# Editing an antibody against a CsbD-like protein

The target was a small bacterial protein containing a CsbD-like domain. Its modelled binding site was mostly helical, with charged side chains around a hydrophobic patch.

Target sequence: MNTDIIEGNWKVLKGEVQKKWGKLTNDHLDQVEGSRTKLSGLIQKNYGLATDVADKQIAEWEAEREKAEKSP

Starting antibody Fv: VH: EVKLEESGGGLVQPGGSMKLSCAASGFEFEFFEMDWVRQSPEKGLEWVAEIDNKFHGYAIHYAESVKGRFTVSRDDSKSSVYLQMNSLRAEDTGIYYCSGLQLFYWGQGTLVTVSA VL: QVVLTQSPGIMSASPGEKVTITCSASSSVSLMYWFQQKPGTSPKLWIYSTSKLVSGVPARFRGSGSGTSYSLTISRMEAEDAATYYCQQSDPTSTTFGGGTKLEIK

This is the structural model for those sequences.
């Protein structure tokens, strides 16, 4: 199982991330640069979430995306 | 501080109806999905329903055991989620929890007893 | 739907003992979650994404596993760890819980 899809595919996934977390602006998303840690920080800040809450949100989204890619 | 508070439980006869409410605070409610989960000694924890946020079209999913009998809804202006329960059965007896942010936060639960 | 089977259903451990609780899934899952529940309280998320501890959970707890086999381990049992533990998994439209493991202190 591969859960690092953000780090490997950020340019492609940026639009899908914005659909999921619509409070993040294009400028926010440009700052991420494939860093899962930076994405987590932006979600924490813009949504007012604790670190583990934001991390869980990202992990579940990653798993969902991985399943979608394997079942076209 | 995230807080979820369920209300509306009580005693009801089989075939009856009941509406549960959950008031949320301490987070930006309109951006997150909400869930109902119930617990009984016989079946343990059982997911019941979810309702997604407005940016995902308020998408709704139900456990097969409650489909057609239960309706989940939300009111973002009141930061509240509701569970309308119809055609209640003895097996629906349990503590009903409101939960949010993908089951991260839970309320204290409200007891529903379905008994003749 | 994915059925989660926990083992054992009930167990006791003395202070300082290593505890291992298992959760077996009827088909492969991506991530496993664990909840702790004490009598008269709601479940609390304890371990998320298989191995990550929720803030405030003592470091003696460990989550591990993949595929169909997952576990929660306590390296050294403490009295406050006595509780019921549930495993949980989610697909986008399917959430299921294990039947629980009641952990008691000797």
């Amino acid at each position: 199982m591969n859960t690092d899809i953000i780090e490997g595919n950020w340019k492609v996934l940026k639009g899908e991330v914005q659909k999921k977390w619509g409070k993040l602006t294009n400028d926010h998303l440009d700052q991420v640069e494939g860093s899962r840690t930076k994405l987590s920080g932006l979600i924490q800040k813009n949504y007012g979430l604790a670190t583990d809450v934001a991390d869980k949100q990202i992990a579940e989204w990653e798993a969902e995306r991985e399943k979608a890619e394997k079942s076209p | 501080e995230v807080k979820l508070e369920e209300s509306g439980g009580g005693l009801v006869q089989p075939g009856g109806s009941m509406k549960l409410s959950c008031a949320a605070s301490g987070f930006e409610f309109e951006f997150f999905e909400m869930d109902w989960v119930r617990q009984s000694p016989e079946k343990g924890l059982e997911w019941v329903a979810e309702i997604d946020n407005k940016f995902h079209g308020y998408a709704i999913h139900y456990a097969e055991s409650v489909k057609g009998r239960f309706t989940v809804s939300r009111d973002d202006s009141k930061s509240s989620v509701y569970l309308q329960m119809n055609s209640l059965r003895a097996e629906d007896t349990g503590i009903y929890y409101c939960s949010g942010l993908q089951l991260f936060y839970w309320g204290q639960g409200t007891l529903v007893t379905v008994s003749a | 739907q994915v059925v989660l089977t926990q083992s054992p259903g009930i167990m006791s451990a003395s202070p300082g003992e290593k505890v291992t609780i298992t959760c077996s899934a009827s088909s492969s899952v991506s991530l496993m979650y664990w909840f702790q529940q004490k009598p008269g309280t709601s479940p609390k998320l304890w371990i998320y994404s298989t191995s990550k501890l929720v803030s405030g959970v003592p470091a003696r707890f460990r989550g591990s596993g993949s595929g169909t086999s997952y576990s929660l381990t306590i390296s050294r049992m403490e009295a406050e760890d006595a509780a019921t533990y549930y495993c949980q998994q989610s697909d986008p439209t399917s959430t299921t819980f294990g039947g629980g493991t009641k952990l008691e202190i000797k």

Nothing was measured in a laboratory: the structures and the outcomes both came from a predictive model. Residues are numbered sequentially along each chain. Each trial was built on, and compared with, the best design so far, called the template.

## CDR-H3 and the light-chain contacts

Trial 1 combined heavy-chain F104R in CDR-H3 with light-chain S49I in CDR-L2, and scored far below the template. F104 had rested against target D52, V53 and K56, while S49 only grazed target A59. The variant could not be placed reliably on the target. Arginine may have been unwelcome beside a lysine, but the edits could not be judged separately, and neither was kept.

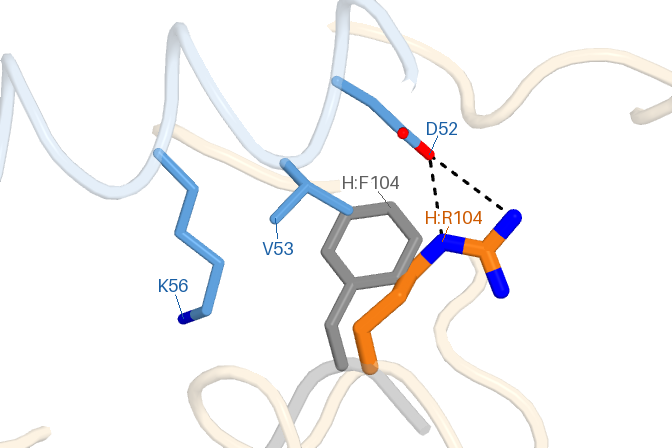
Heavy-chain F104R is shown with the old side chain in gray, the new one in orange, and target D52, V53 and K56 in blue. Each close-up shows one of several predicted models, with close polar atoms joined by dashes; only those that persist from model to model count as bonds in the text.

Trial 2 paired light-chain Y48F in the framework with light-chain D91G in CDR-L3, and predicted affinity was far lower. Y48 had lain against target D52, D55 and K56, and D91 had formed a salt bridge with target K67. The edits removed a hydroxyl and a charge, but no dependable complex emerged to show which mattered. Both were discarded.

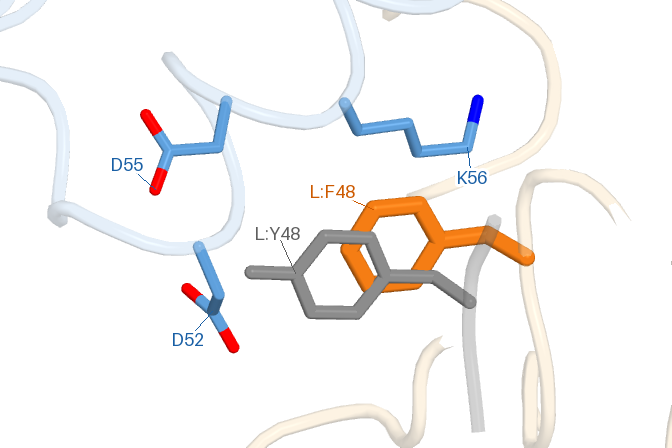
Light-chain Y48F is shown beside target D52, D55 and K56.

Trial 3, heavy-chain F55L in CDR-H2 with light-chain S55N in CDR-L2, outperformed the template in silico. The asparagine retained serine's backbone hydrogen bond to target D52, packed against that residue, and added hydrogen bonds to target T51 and D52. The leucine brushed target K19 and G22, where phenylalanine had made no lasting contact. The amide's longer reach offered a plausible explanation, though it was not tested alone. Both edits entered the template.

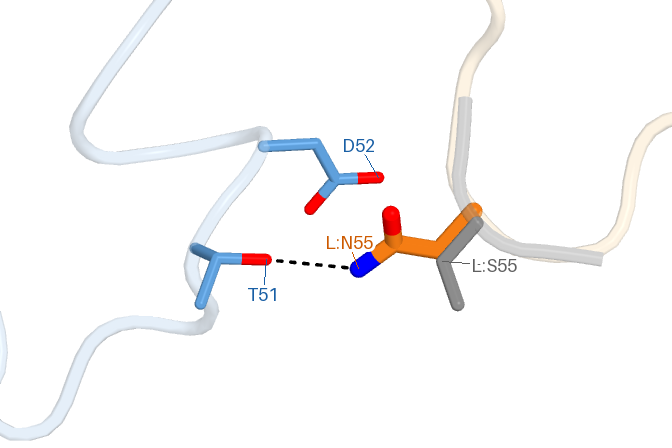
Light-chain S55N is shown with target T51 and D52.

Trial 4 joined heavy-chain E33S in CDR-H1 to light-chain Y48F, and was predicted to bind worse. Neither side chain at heavy-chain position 33 engaged the target consistently. Phenylalanine preserved the ring's packing but lost the hydrogen bond that Y48 made to target D55 in this template. A salt bridge from light-chain K52 to target D55 also disappeared. Weaker pairing with that aspartate may explain the decline, and the edits were dropped.

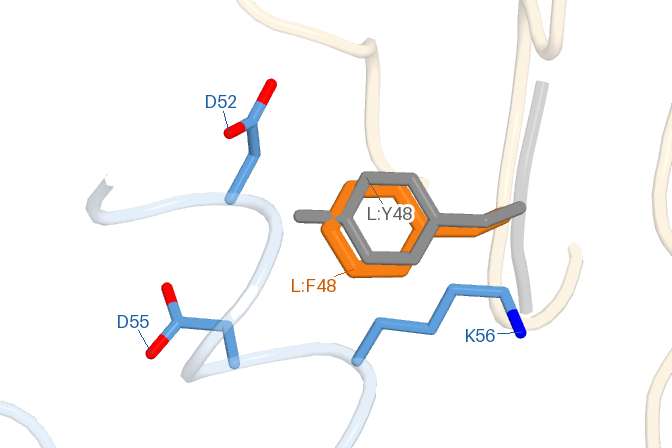
Light-chain Y48F appears against target D52, D55 and K56.

Trial 5 introduced light-chain Y48P and P92G, and scored far below the template. Proline could supply neither the ring nor the hydroxyl of Y48, while glycine removed a rigid CDR-L3 residue that had touched target K67. Either might also have disturbed the backbone. No reliable binding arrangement was found, and the template stood.

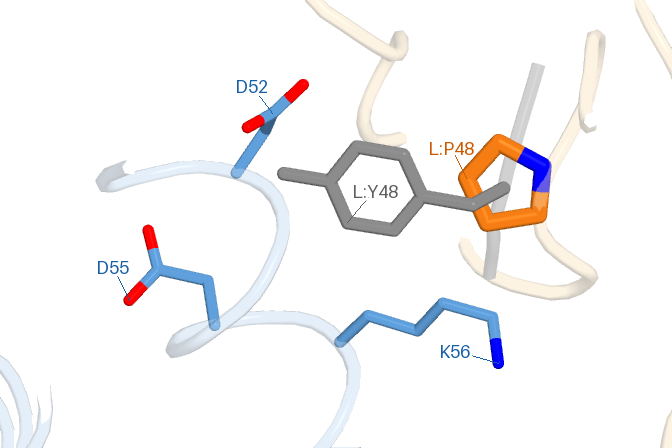
Light-chain Y48P is drawn with target D52, D55 and K56.

## CDR-H1, CDR-L1 and neighbouring loops

Trial 6 combined heavy-chain E28Q in CDR-H1 with light-chain S30Q in CDR-L1, and predicted affinity was higher. Heavy-chain Q28 exchanged a salt bridge with target K23 for a hydrogen bond and also bonded to the backbone of target N46 and Y47. Unlike glutamate, glutamine can donate hydrogen bonds to backbone carbonyls. Where serine had only skimmed target K67, light-chain Q30 packed against target A63 and K67 and hydrogen-bonded to E66 and the A63 backbone. Either edit could have helped, and both were carried forward.

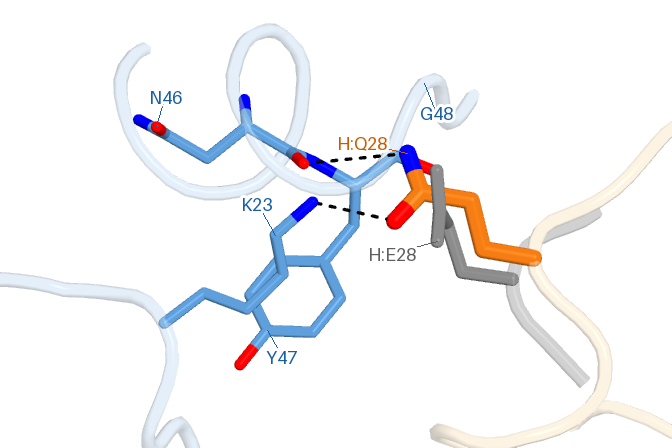
Heavy-chain E28Q is shown among target K23, N46, Y47 and G48.

Trial 7, heavy-chain F31M and L55Q, underperformed in silico. In CDR-H1, methionine still touched target K23 and Y47, though perhaps less snugly than the flat ring. Glutamine replaced leucine's glancing contacts with a hydrogen bond to the backbone of target K19, but heavy-chain L101 lost its packing against target L49. Poorer packing may have outweighed the new bond. Neither edit was retained.

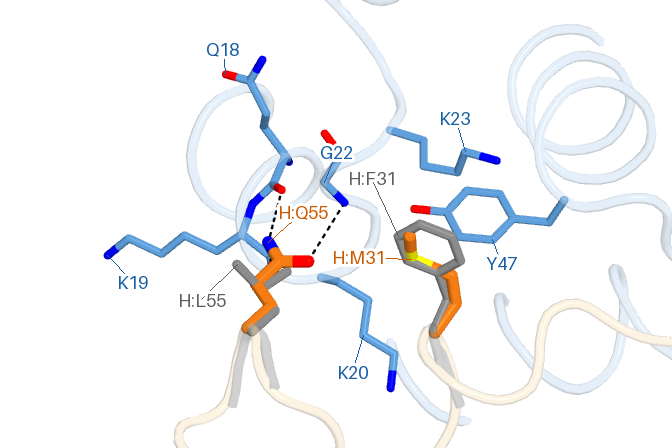
Heavy-chain F31M and L55Q are shown near target K19, K20, G22, K23 and Y47.

Trial 8 made the single CDR-H3 edit heavy-chain Q102T, which was predicted to bind better. Threonine kept the backbone hydrogen bond to target K56 and the hydrogen bond to target E60, and gained a further bond to K56. Glutamine's contacts with target Q57 and its packing on E60 were lost, as was the salt bridge between light-chain D91 and target K67. A short, well-placed hydroxyl apparently outweighed these losses, and T102 joined the template.

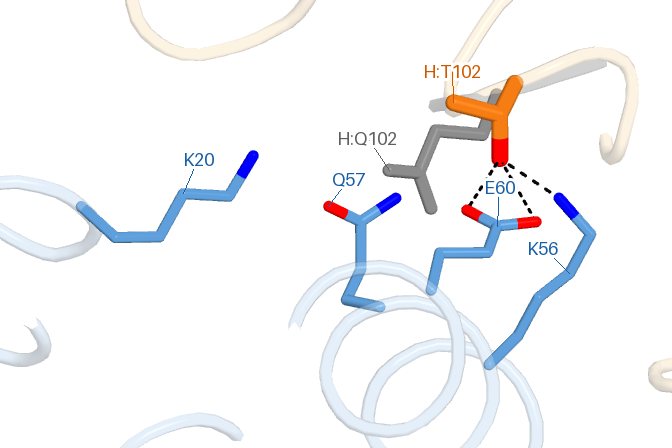
Heavy-chain Q102T is drawn with target K20, K56, Q57 and E60.

## The light-chain face along the target helix

Trial 9 paired heavy-chain Q28E with light-chain Y48N, and scored far below the template. Glutamate regained the salt bridge with target K23 but gave up the contacts with target N46 and Y47. Asparagine touched target K56 and bonded to the D52 backbone, but lacked tyrosine's hold on D55. Nearby, light-chain K52 and N55 also lost polar contacts. Both sites probably suffered, and the pair was rejected.

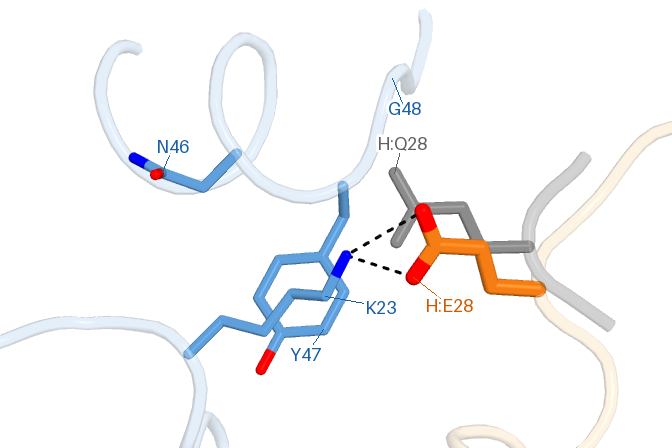
Heavy-chain Q28E appears beside target K23, N46, Y47 and G48.

In trial 10, light-chain Y33D and Y48Q gave a far lower predicted affinity. Y33, in CDR-L1, had packed against target K56 and E60 and hydrogen-bonded to E60. Aspartate there might repel E60, and together the edits removed the light-chain rings flanking K56. The modelled complex was too uncertain to confirm this, and the template was unchanged.

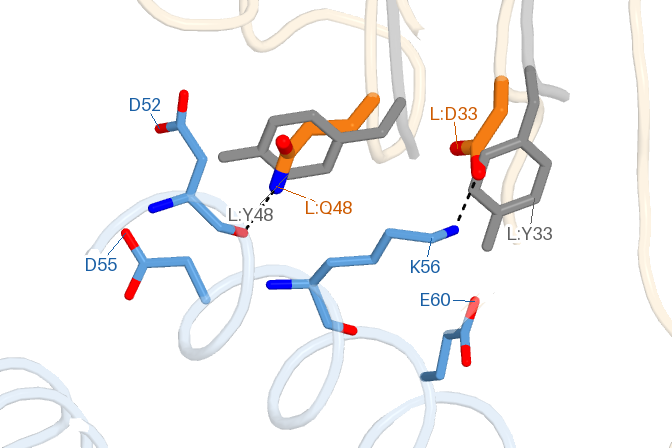
Light-chain Y48Q and Y33D are shown with target D52, D55, K56 and E60.

Trial 11, light-chain S49T alone, scored about level with the template. Threonine's extra methyl group turned a faint touch on target A59 into packing. Elsewhere, heavy-chain L101 gained a backbone hydrogen bond to target K56, while light-chain N55 lost a hydrogen bond to target D52. These changes may have cancelled, and serine stayed.

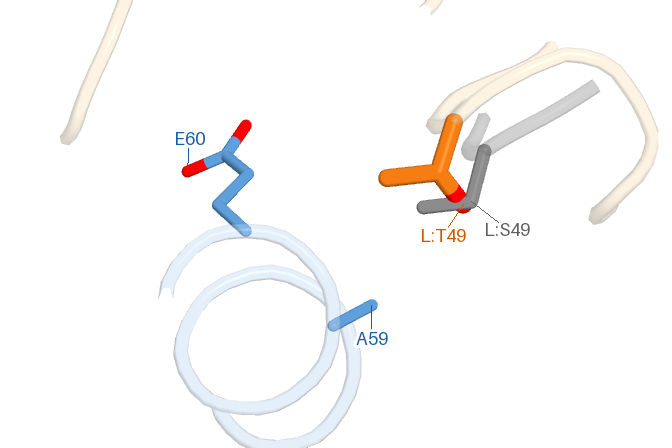
Light-chain S49T is drawn beside target A59 and E60.

## The hydrophobic patch and its borders

Trial 12 tested heavy-chain F104R by itself, and was predicted to bind far worse. No trustworthy complex formed, so this edit alone could produce a decline like that of trial 1. Phenylalanine had covered target V53 and the adjacent D52 and K56, a surface that probably suited a flat, nonpolar ring better than a flexible cation. F104 was retained.

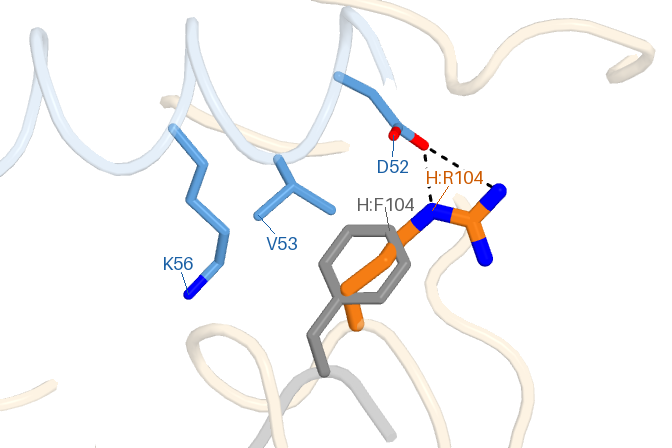
Heavy-chain F104R appears with target D52, V53 and K56.

Trial 13, heavy-chain F32Y and L55V, underperformed by a wide margin in silico. In CDR-H1, tyrosine lay against target Y47 and L49 just as phenylalanine had, and valine, like leucine, scarcely reached the target. The contacts did not explain so large a drop, although a hydroxyl can be costly to bury. Both edits were set aside.

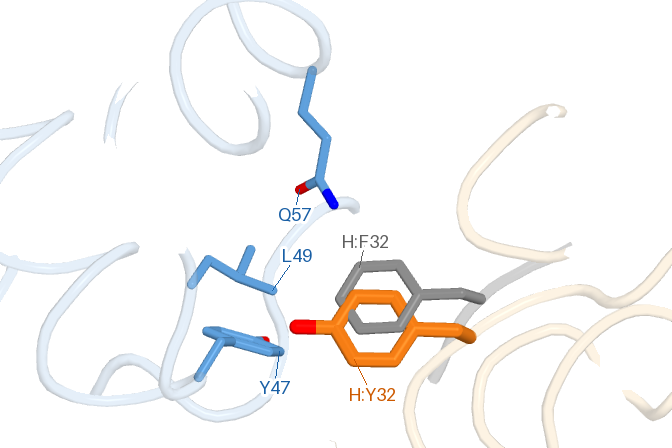
Heavy-chain F32Y is shown near target Y47, L49 and Q57.

Trial 14 combined heavy-chain Q28E with light-chain N55G, and predicted affinity was far lower. Glutamate again paired with target K23 but lost the bonds to the backbone of N46 and Y47. Glycine kept only the backbone hydrogen bond to target D52. New contacts from heavy-chain H56 and T102 did not compensate, suggesting that one or both amides mattered. The template kept them.

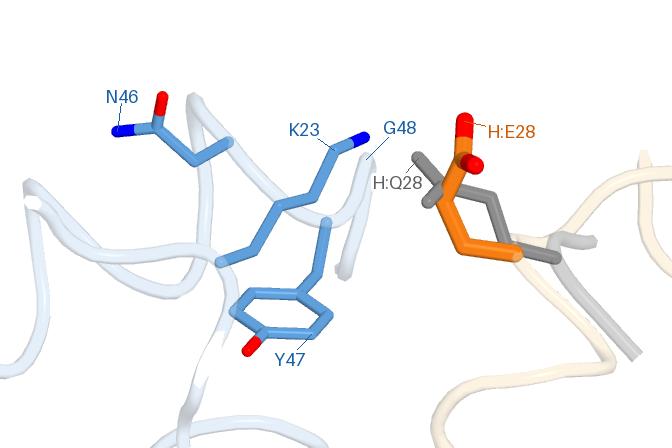
Heavy-chain Q28E is drawn among target K23, N46, Y47 and G48.

Trial 15 introduced light-chain Y48H and V54H, and scored far below the template. V54, in CDR-L2, had made only marginal contact with target D52. Histidine at position 48 may have been too short to reproduce tyrosine's bond to target D55, but without a reliable complex the cause remained open. Neither edit was adopted.

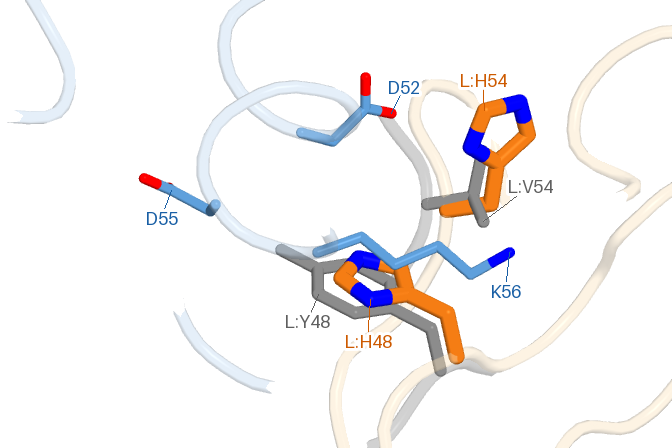
Light-chain Y48H and V54H appear beside target D52, D55 and K56.

Trial 16, heavy-chain F104L alone, was predicted to bind far worse and was not kept. Leucine preserved the nonpolar character, yet the variant had no dependable placement on the target. Together with trial 12, this suggested that the surface of target D52, V53 and K56 required the ring's size or shape as well as its hydrophobicity.

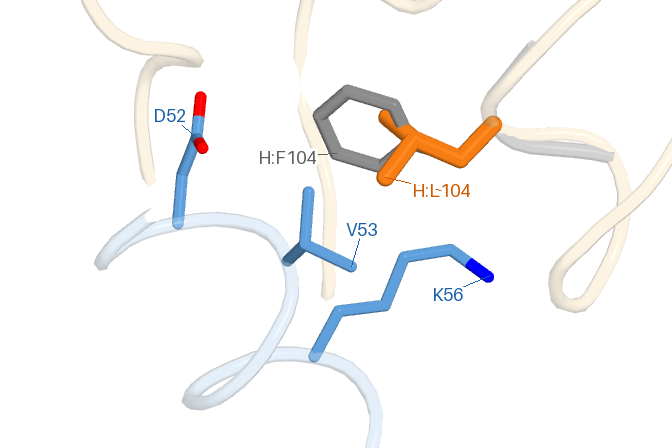
Heavy-chain F104L, laid onto the earlier design's pose, is shown with target D52, V53 and K56.

## The whole interface

The best design came from trial 8 and carried heavy-chain E28Q, F55L and Q102T with light-chain S30Q and S55N. It scored far above the starting antibody, although confidence in its predicted interface was moderate.

Final design: VH: EVKLEESGGGLVQPGGSMKLSCAASGFQFEFFEMDWVRQSPEKGLEWVAEIDNKLHGYAIHYAESVKGRFTVSRDDSKSSVYLQMNSLRAEDTGIYYCSGLTLFYWGQGTLVTVSA VL: QVVLTQSPGIMSASPGEKVTITCSASSSVQLMYWFQQKPGTSPKLWIYSTSKLVNGVPARFRGSGSGTSYSLTISRMEAEDAATYYCQQSDPTSTTFGGGTKLEIK

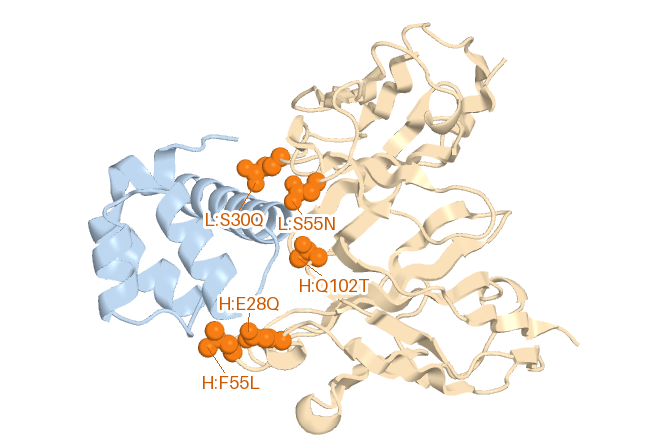
The final complex is shown with the target in pale blue, the binder in pale orange, and side chains that differ from the start as orange spheres.

The predictions favored aromatic rings around target K56: heavy-chain F104, along with light-chain Y33 and Y48, whose hydroxyls reached target E60 and D55, respectively. The evidence was firmest for F104, since the tyrosines were only edited alongside other residues. Beside them, heavy-chain F31, F32, L101 and Y105 covered the hydrophobic patch of target Y47, L49 and V53.

Around this core, the predictions favored neutral hydrogen-bonding side chains. Heavy-chain T102, between target K56 and E60, helped on its own. Heavy-chain Q28 at the backbone of target N46 and Y47, light-chain N55 at target T51 and D52, and light-chain Q30 each arrived in a favorable pair, though Q30 retained only its packing on target A63 and K67 in the final model.

The changes to avoid, by these predictions, were replacing heavy-chain F104 with arginine or leucine and, less certainly, altering the light-chain tyrosines or CDR-H1 phenylalanines, or removing the amides of heavy-chain Q28 and light-chain N55. Despite the target's many charges, fitted rings and well-placed hydrogen bonds appeared to matter more than preserving every salt bridge.